The target was dephospho-CoA kinase from the Parcubacteria group.

Target sequence: MIVGITGTLGAGKGTVAEYLTKKHSFIYLSVRNFIAGEILKRGLAVNRDTMTQVANDLRAIHGPNYLVEELLKQAKLHPKNNIVIESIRSVGEERYLKSQDTALWAVDADINTRYKRIVGRASETDAVSFEKFRADEEREMKSDDPNKQNLRAVIDMADVVFTNNGTREELFAEVEEALKKLEK

Starting nanobody binder, numbered sequentially along the chain: QVQLVESGGGLVQAGGSLRLSCAASGRTVNSYTMGWFRRAPGKEREFVATIRRGGTSTFYTDSVKGRFTISRDHAKNTVSLQMNSLRPEDTAVYYCAAARLRIFNPGEDWYDYWGQGTRVTVSA

Structure prediction before any mutation:
């Protein structure tokens, strides 16, 4: 099976992807790793600026869903493996995956819980106030353009949403239940 | 574990309205994705409507869009299906169902707990 993963910042989508990889032998594919590969093929250093520039260039040349289309092609080279694709962020990408019979999973948590997790991981130089975090997230949650980030709409359309307000064990129990439902 | 009991079924004329209710016991309806399914005589059980756990997201099968409304009442611990502009083809046994996961999938295999059903008959 092939599953796309999305989620709000600090909710734990990486934790779910890692769990699937380590416990269930999923192959992990990510938009970030794809872009990093393209940056290196161009002889460039991988950093925030080149990630943004190359991602924008690829989408401008090939279309807004190009990165997800390419990852889905890679996934189909492994027909006997389960695949997790991370970084679905727009309604357009979600609609494309659904048109290809790909399930979408989301990871979410209460905004206060997510903020505490982010601040607890931040270095002394990366601390952000709750007010700034909330304002930044609100800008990312709404867009009329289906090719821009709209996490609220993407989560509302997800096939399954994991609510990570508690322990990792509680989160993984929900993941195991979703896997059980698909094995039928 | 949650136990589900449907009520509000009956006989109604075409064009009429009916409100089904699903009472939950043992646990709050807020803890589940709630759905309505129906089985017409001689047919397989089919999805009607869902309201996702932890939010207000709803989904309806095409044949009931604009006529049926699923809602949740936290104080009464119930889920309701308001059915308007009823047609003879809406005649079925209606089942309330609950899923532990926050799902948006109309497949009945995603639902863990089921009521006994309530009969709705729509006369021409």
């Amino acid at each position: 099976m092939i599953v796309g993963i999305t989620g709000t910042l600090g909710a734990g989508k990486g934790t779910v992807a890692e769990y699937l990889t380590k416990k269930h032998s999923f192959i992990y594919l990510s938009v970030r790793n794809f872009i990093a590969g393209e940056i290196l093929k161009r002889g460039l250093a991988v950093n925030r600026d080149t990630m943004t520039q190359v991602a924008n260039d690829l989408r401008a040349i090939h279309g807004p869903n190009y990165l997800v289309e390419e990852l889905l092609k890679q996934a189909k080279l492994h027909p006997k493996n389960n695949i997790v694709i991370e970084s679905i962020r727009s309604v357009g990408e979600e609609r494309y995956l659904k048109s290809q019979d790909t399930a979408l999973w989301a990871v979410d948590a209460d905004i206060n819980t997510r903020y505490k997790r982010i601040v607890g991981r931040a270095s002394e130089t990366d601390a952000v106030s709750f007010e700034k975090f909330r304002a930044d997230e609100e800008r990312e949650m709404k867009s009329d353009d289906p090719n821009k980030q709209n996490l609220r709409a993407v989560i509302d359309m997800a096939d399954v949403v994991f609510t990570n307000n508690g322990t990792r064990e509680e989160l993984f129990a929900e993941v195991e239940e979703a896997l059980k439902k698909l094995e039928k | 574990q949650v136990q589900l009991v449907e009520s509000g079924g009956g006989l109604v004329q075409a064009g009429g309205s009916l409100r089904l209710s699903c009472a939950a016991s043992g646990r709050t309806v807020n803890s589940y994705t709630m759905g309505w399914f129906r089985r017409a005589p001689g047919k397989e059980r089919e999805f009607v409507a869902t309201i996702r756990r932890g939010g207000t997201s709803t989904f309806y099968t095409d044949s009931v869009k604009g006529r049926f409304t699923i809602s949740r009442d936290h104080a009464k611990n119930t889920v309701s299906l308001q059915m308007n502009s009823l047609r003879p083809e809406d005649t079925a046994v209606y089942y309330c169902a609950a899923a532990r996961l926050r799902i948006f999938n109309p497949g009945e295999d995603w639902y863990d707990y089921w009521g006994q059903g309530t009969r709705v008959t729509v006369s021409a």

All structures and binding outcomes described here came from computation, not experiment.

With S to I at position 57, the binder was predicted to bind the target far less tightly. The serine, in CDR2, had only grazed target D156. The isoleucine design could not be placed reliably on the target, so its contacts offered no explanation.

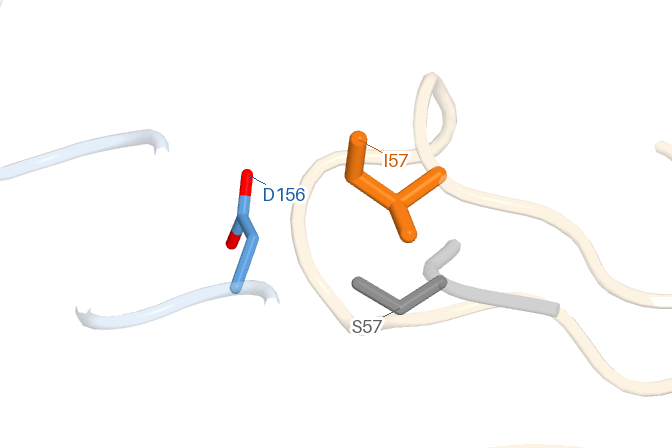
The S to I swap at position 57 beside target D156, with the old side chain gray, the new one orange and the target residue blue. Dashes in these pictures mark polar contacts in a single prediction; the text follows the consensus of the predictions, so the two can differ.

When the binder acquired S to T at position 57 and R to L at position 102, the modelled complex was less stable. In CDR3, R102 had lain against target V161, paired with its backbone and hydrogen-bonded to target T163. The new binding geometry was uncertain, and neither swap could be blamed alone.

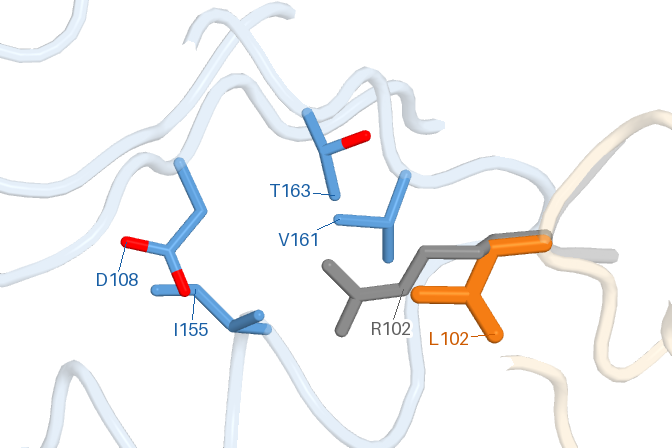
The R to L swap at position 102, with target I155, V161 and T163.

Applied together, R to S at position 52 and R to Y at position 100 were predicted to be highly detrimental to binding. Binder R52 had hydrogen-bonded to the backbone of target I155, D156 and A158, while binder R100 had formed a salt bridge with target E177. No dependable arrangement emerged, but serine's short reach and tyrosine's lack of charge were both plausible causes.

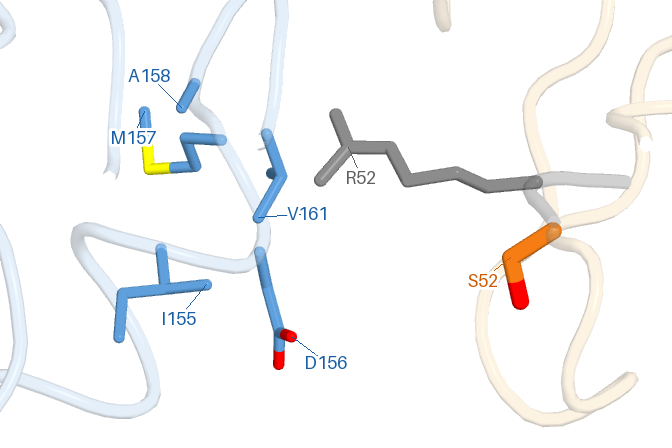
The R to S swap at position 52, laid onto the earlier design's pose, with target I155, D156 and A158.

With R to Q at position 102 and D to E at position 109 in place, the binder roughly matched the parent sequence in predicted binding. Glutamine preserved arginine's contacts with target V161 and T163. Glutamate kept a backbone hydrogen bond to target K181 but gave up the packing and salt bridge with target K184. Neither swap was retained.

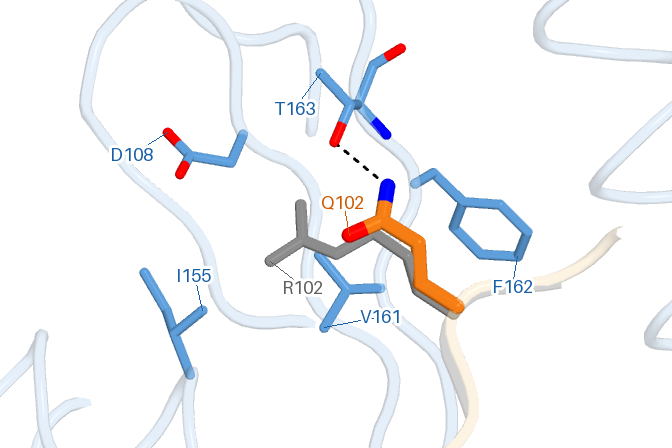
The R to Q swap at position 102, with target V161, F162 and T163.

The design with F to V at position 104 was little different from the parent sequence in computed binding. Both residues made a backbone-to-backbone hydrogen bond with target D159, which requires no aromatic ring. Binder D109 no longer rested against target K184, and the parent sequence stayed unchanged.

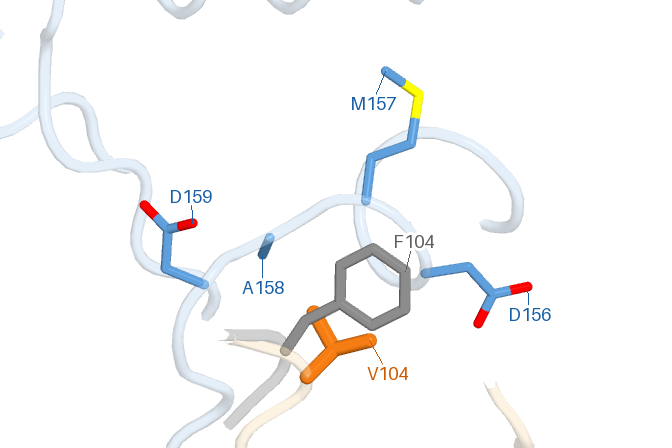
The F to V swap at position 104, with target D156 through D159.

With F to L at position 104 and D to W at position 109, the binder was predicted to bind more tightly. Leucine maintained the backbone bond to target D159. Tryptophan traded aspartate's contacts, including the salt bridge with target K184, for packing against target K181. Lysine's long hydrocarbon stem can suit an aromatic ring, although neither swap was tested alone. This design became the parent sequence.

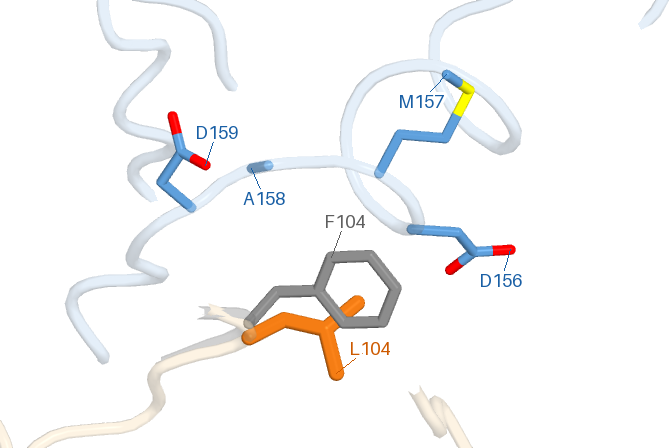
The F to L swap at position 104, with target D156 through D159.

When the binder acquired E to S at position 108, the computed complex was less stable. Neither residue made a lasting target contact from this CDR3 position, so the contacts left the loss unexplained. The swap was dropped.

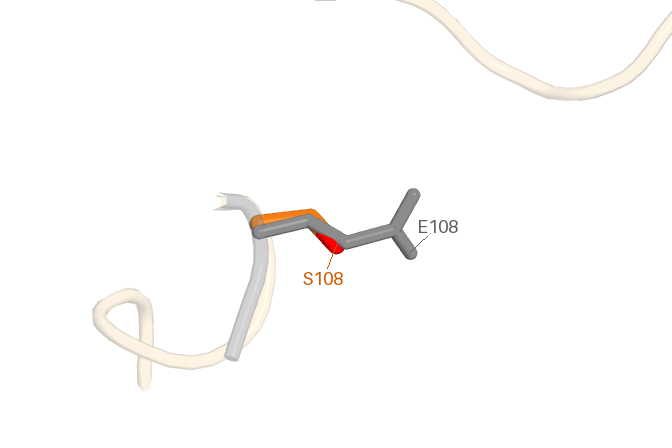
The E to S swap at position 108, with no target residue near enough to draw.

Applied to the parent sequence, R to M at position 102 was predicted to be detrimental to binding. Methionine kept the backbone pairing with target V161 and lay against target V161 and T163, but lost the hydrogen bond to the latter. New hydrogen bonds from binder R53 to target T163 and from the binder's W109 backbone to target K181 did not compensate. The site seemed to prefer a polar side chain, and arginine stayed.

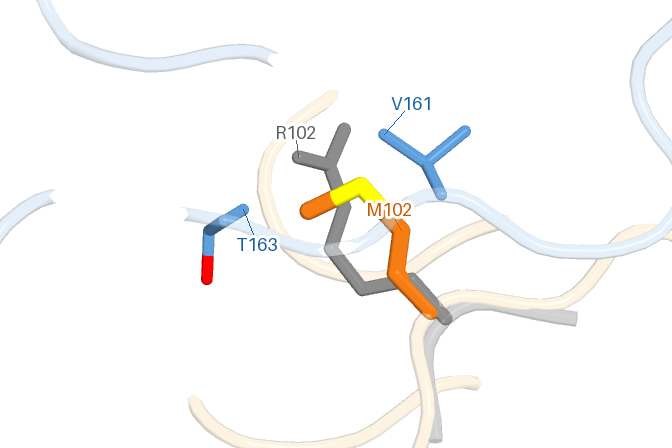
The R to M swap at position 102, with target V161 and T163.

With G to S at position 55 and S to I at position 57 in place, the binder outperformed the parent sequence in predicted binding. Binder S55 made no persistent contact, but I57 settled against target D156, as did binder R52. The salt bridge with target E174 passed from binder R53 to R102. Because I57 alone had fared badly in the starting sequence, its effect presumably depended on S55 or the earlier CDR3 swaps. Both new swaps were carried forward.

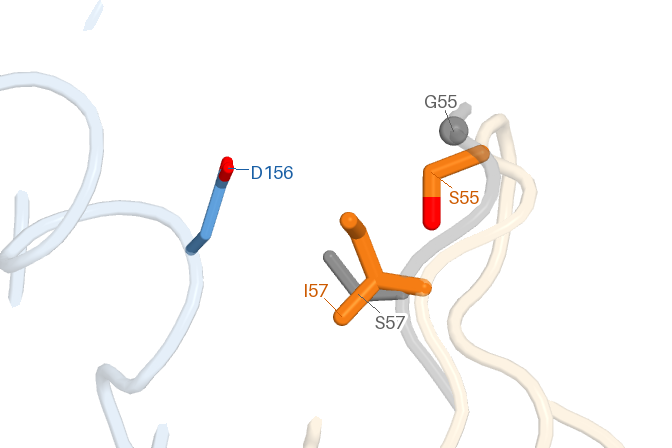
The G to S swap at position 55 and S to I swap at position 57, with target D156.

The design with W to A at position 110 was predicted to be a far weaker binder than the parent sequence. This CDR3 tryptophan had nestled among target V160, A178, K181 and L182, whereas alanine offered only a backbone hydrogen bond to K181. Binder L101 and W109 picked up contacts with target K181 and L182, respectively, but apparently could not replace the large ring on this mostly nonpolar patch.

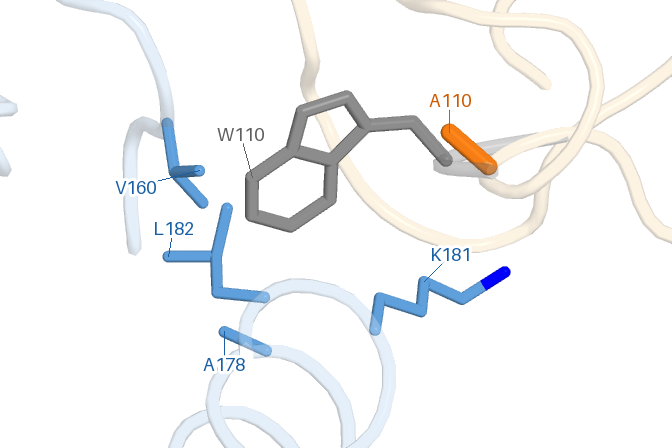
The W to A swap at position 110, with target V160, A178, K181 and L182.

With R to S at position 102, the binder was predicted to bind about as tightly. Serine kept the backbone bond and packing with target V161 but lost target T163 and E174. Binder R52 also lost its bond to target I155 and its packing against D156. Binder R53 regained its salt bridge with target E174, perhaps offsetting these losses. The T163 hydrogen bond thus seemed dispensable, though the swap was not kept.

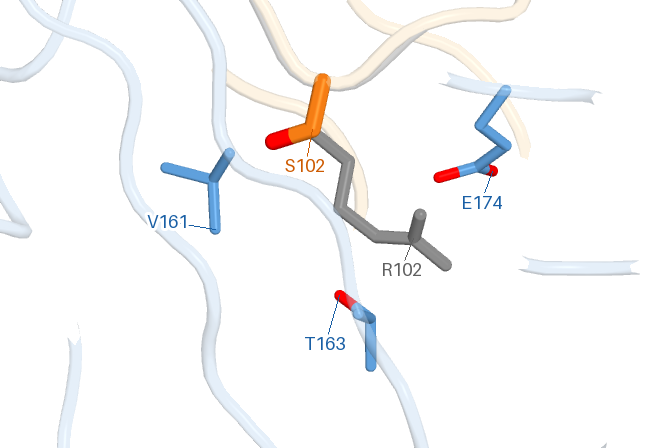
The R to S swap at position 102, with target V161, T163 and E174.

When the binder acquired R to F at position 102, the modelled complex was far less stable. Arginine had engaged target V161, T163 and E174, whereas the phenylalanine design had no reliable placement. Together with the other swaps here, this suggested that a bulky nonpolar group was poorly suited to the nearby threonine and glutamate.

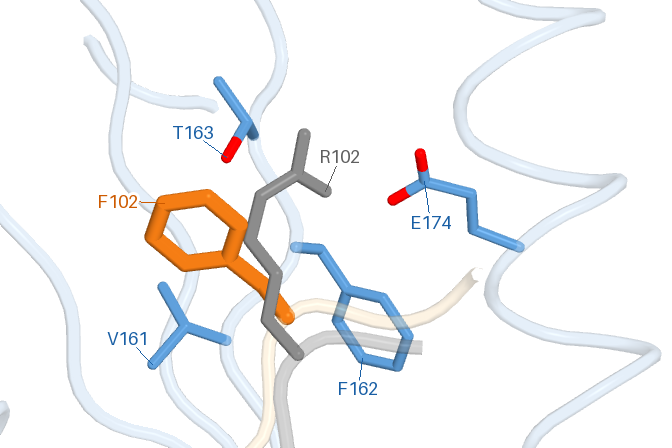
The R to F swap at position 102, with target V161, F162, T163 and E174.

Applied together, M to V at position 34 and W to A at position 110 were predicted to be detrimental to binding. Position 34, in CDR1, had no sustained target contact before or after. Alanine again exchanged tryptophan's broad packing for a backbone bond to target K181, while binder W109 reached target L182. The loss was smaller than with alanine alone, for reasons the contacts did not reveal.

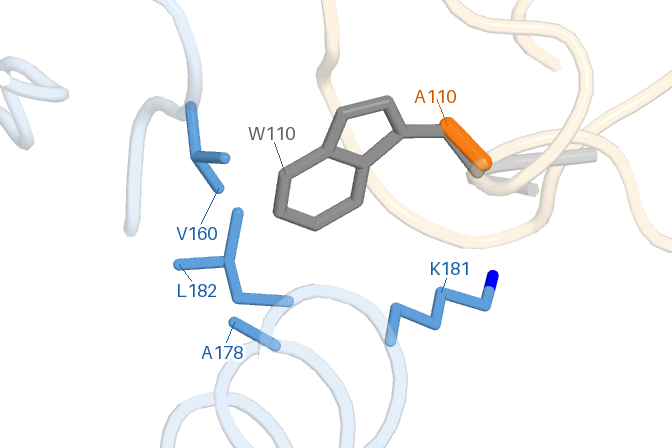
The W to A swap at position 110, shown among target V160, A178, K181 and L182.

With N to V at position 105 in place, the binder outperformed the parent sequence in computed binding. This CDR3 asparagine had hydrogen-bonded to target D159, and valine rested against that residue instead, while binder R52 lost its packing against target D156. A hydrogen bond must compete with water, so a compact nonpolar contact may have been worth more. The swap joined the parent sequence.

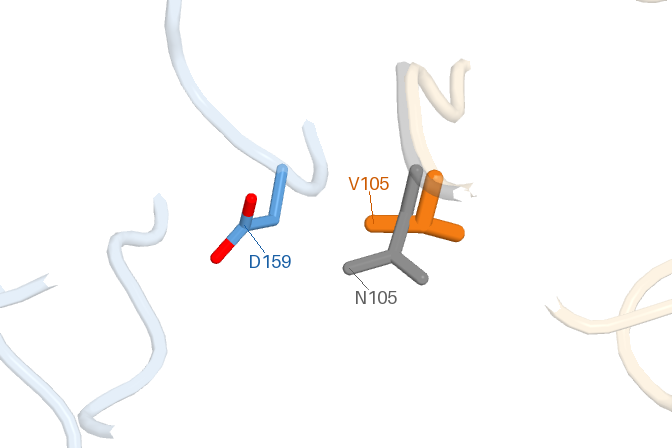
The N to V swap at position 105, with target D159.

The design with V to R at position 105 was predicted to be a weaker binder than the parent sequence. Arginine still lay against target D159 and even added a salt bridge to it. The cost of ordering a long side chain and stripping water from the charges may have outweighed that attraction.

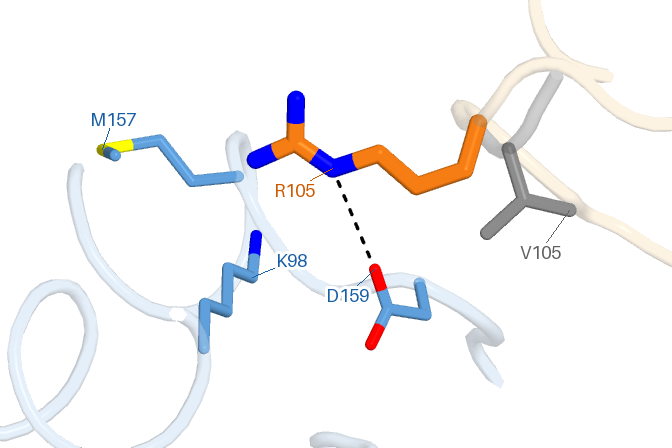
The V to R swap at position 105, with target K98, M157 and D159.

With R to G at position 52 and V to N at position 105, the binder was predicted to bind far less tightly. Glycine removed the side chain that had bonded to the target backbone and touched target V161, while asparagine reversed the favorable swap beside target D159. The design could not be positioned with confidence, and both swaps may have contributed.

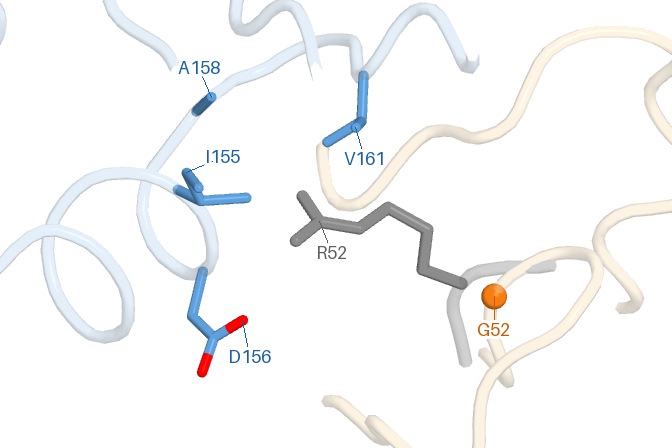
The R to G swap at position 52, with target I155, D156, A158 and V161.

When the binder acquired L to I at position 101, the computed complex was less stable. This CDR3 leucine had stretched along a target helix, touching E174, E177 and A178, but isoleucine missed E174. Branching closer to the backbone probably fitted the helix less well, and leucine stayed.

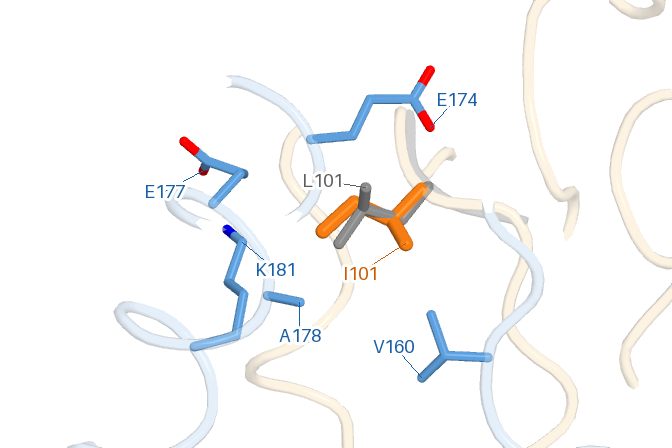
The L to I swap at position 101, with target E174, E177 and A178.

The best design therefore combined G to S at position 55, S to I at 57, F to L at 104, N to V at 105 and D to W at 109. Its interface was modelled with confidence, and it was predicted to bind far better than the starting nanobody.

Final sequence: QVQLVESGGGLVQAGGSLRLSCAASGRTVNSYTMGWFRRAPGKEREFVATIRRGSTITFYTDSVKGRFTISRDHAKNTVSLQMNSLRPEDTAVYYCAAARLRILVPGEWWYDYWGQGTRVTVSA

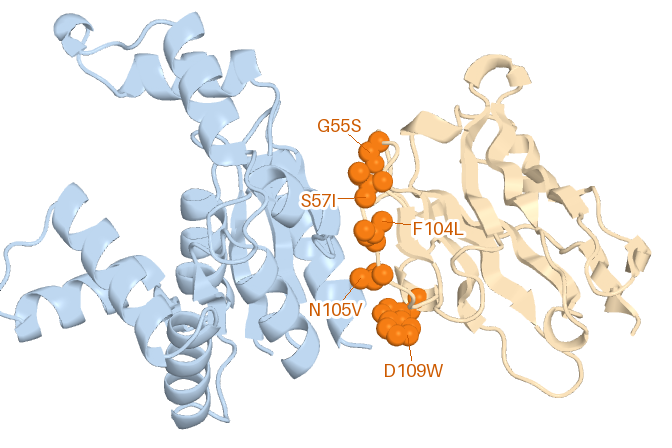
The whole final complex, with the target pale blue, the binder pale orange and side chains that differ from the start as orange spheres.

Against this target, the predictions favored a CDR3 that covered the helix running through target E174 to L182. This meant leucine at binder position 101, tryptophan at 110 on the nonpolar patch, and tryptophan at 109, introduced with L104, against target K181 and K184. Binder R100 and D112 supplied salt bridges to target E177 and K181. Binder positions 102 and 104 paired with the backbone of target V161 and D159, with polar R, Q or S tolerated at 102 and nonpolar F, V or L at 104. Compact valine was preferred at 105. In CDR2, the favored arrangement had R52 bonding to the target backbone and I57, accompanied by S55, against target D156.

The predictions disfavored nonpolar side chains at binder position 102, alanine at 110, isoleucine at 101, arginine at 105, serine at 108, and I57 without the other swaps. Designs that lost R52 also fared very poorly, although that loss was never tested alone.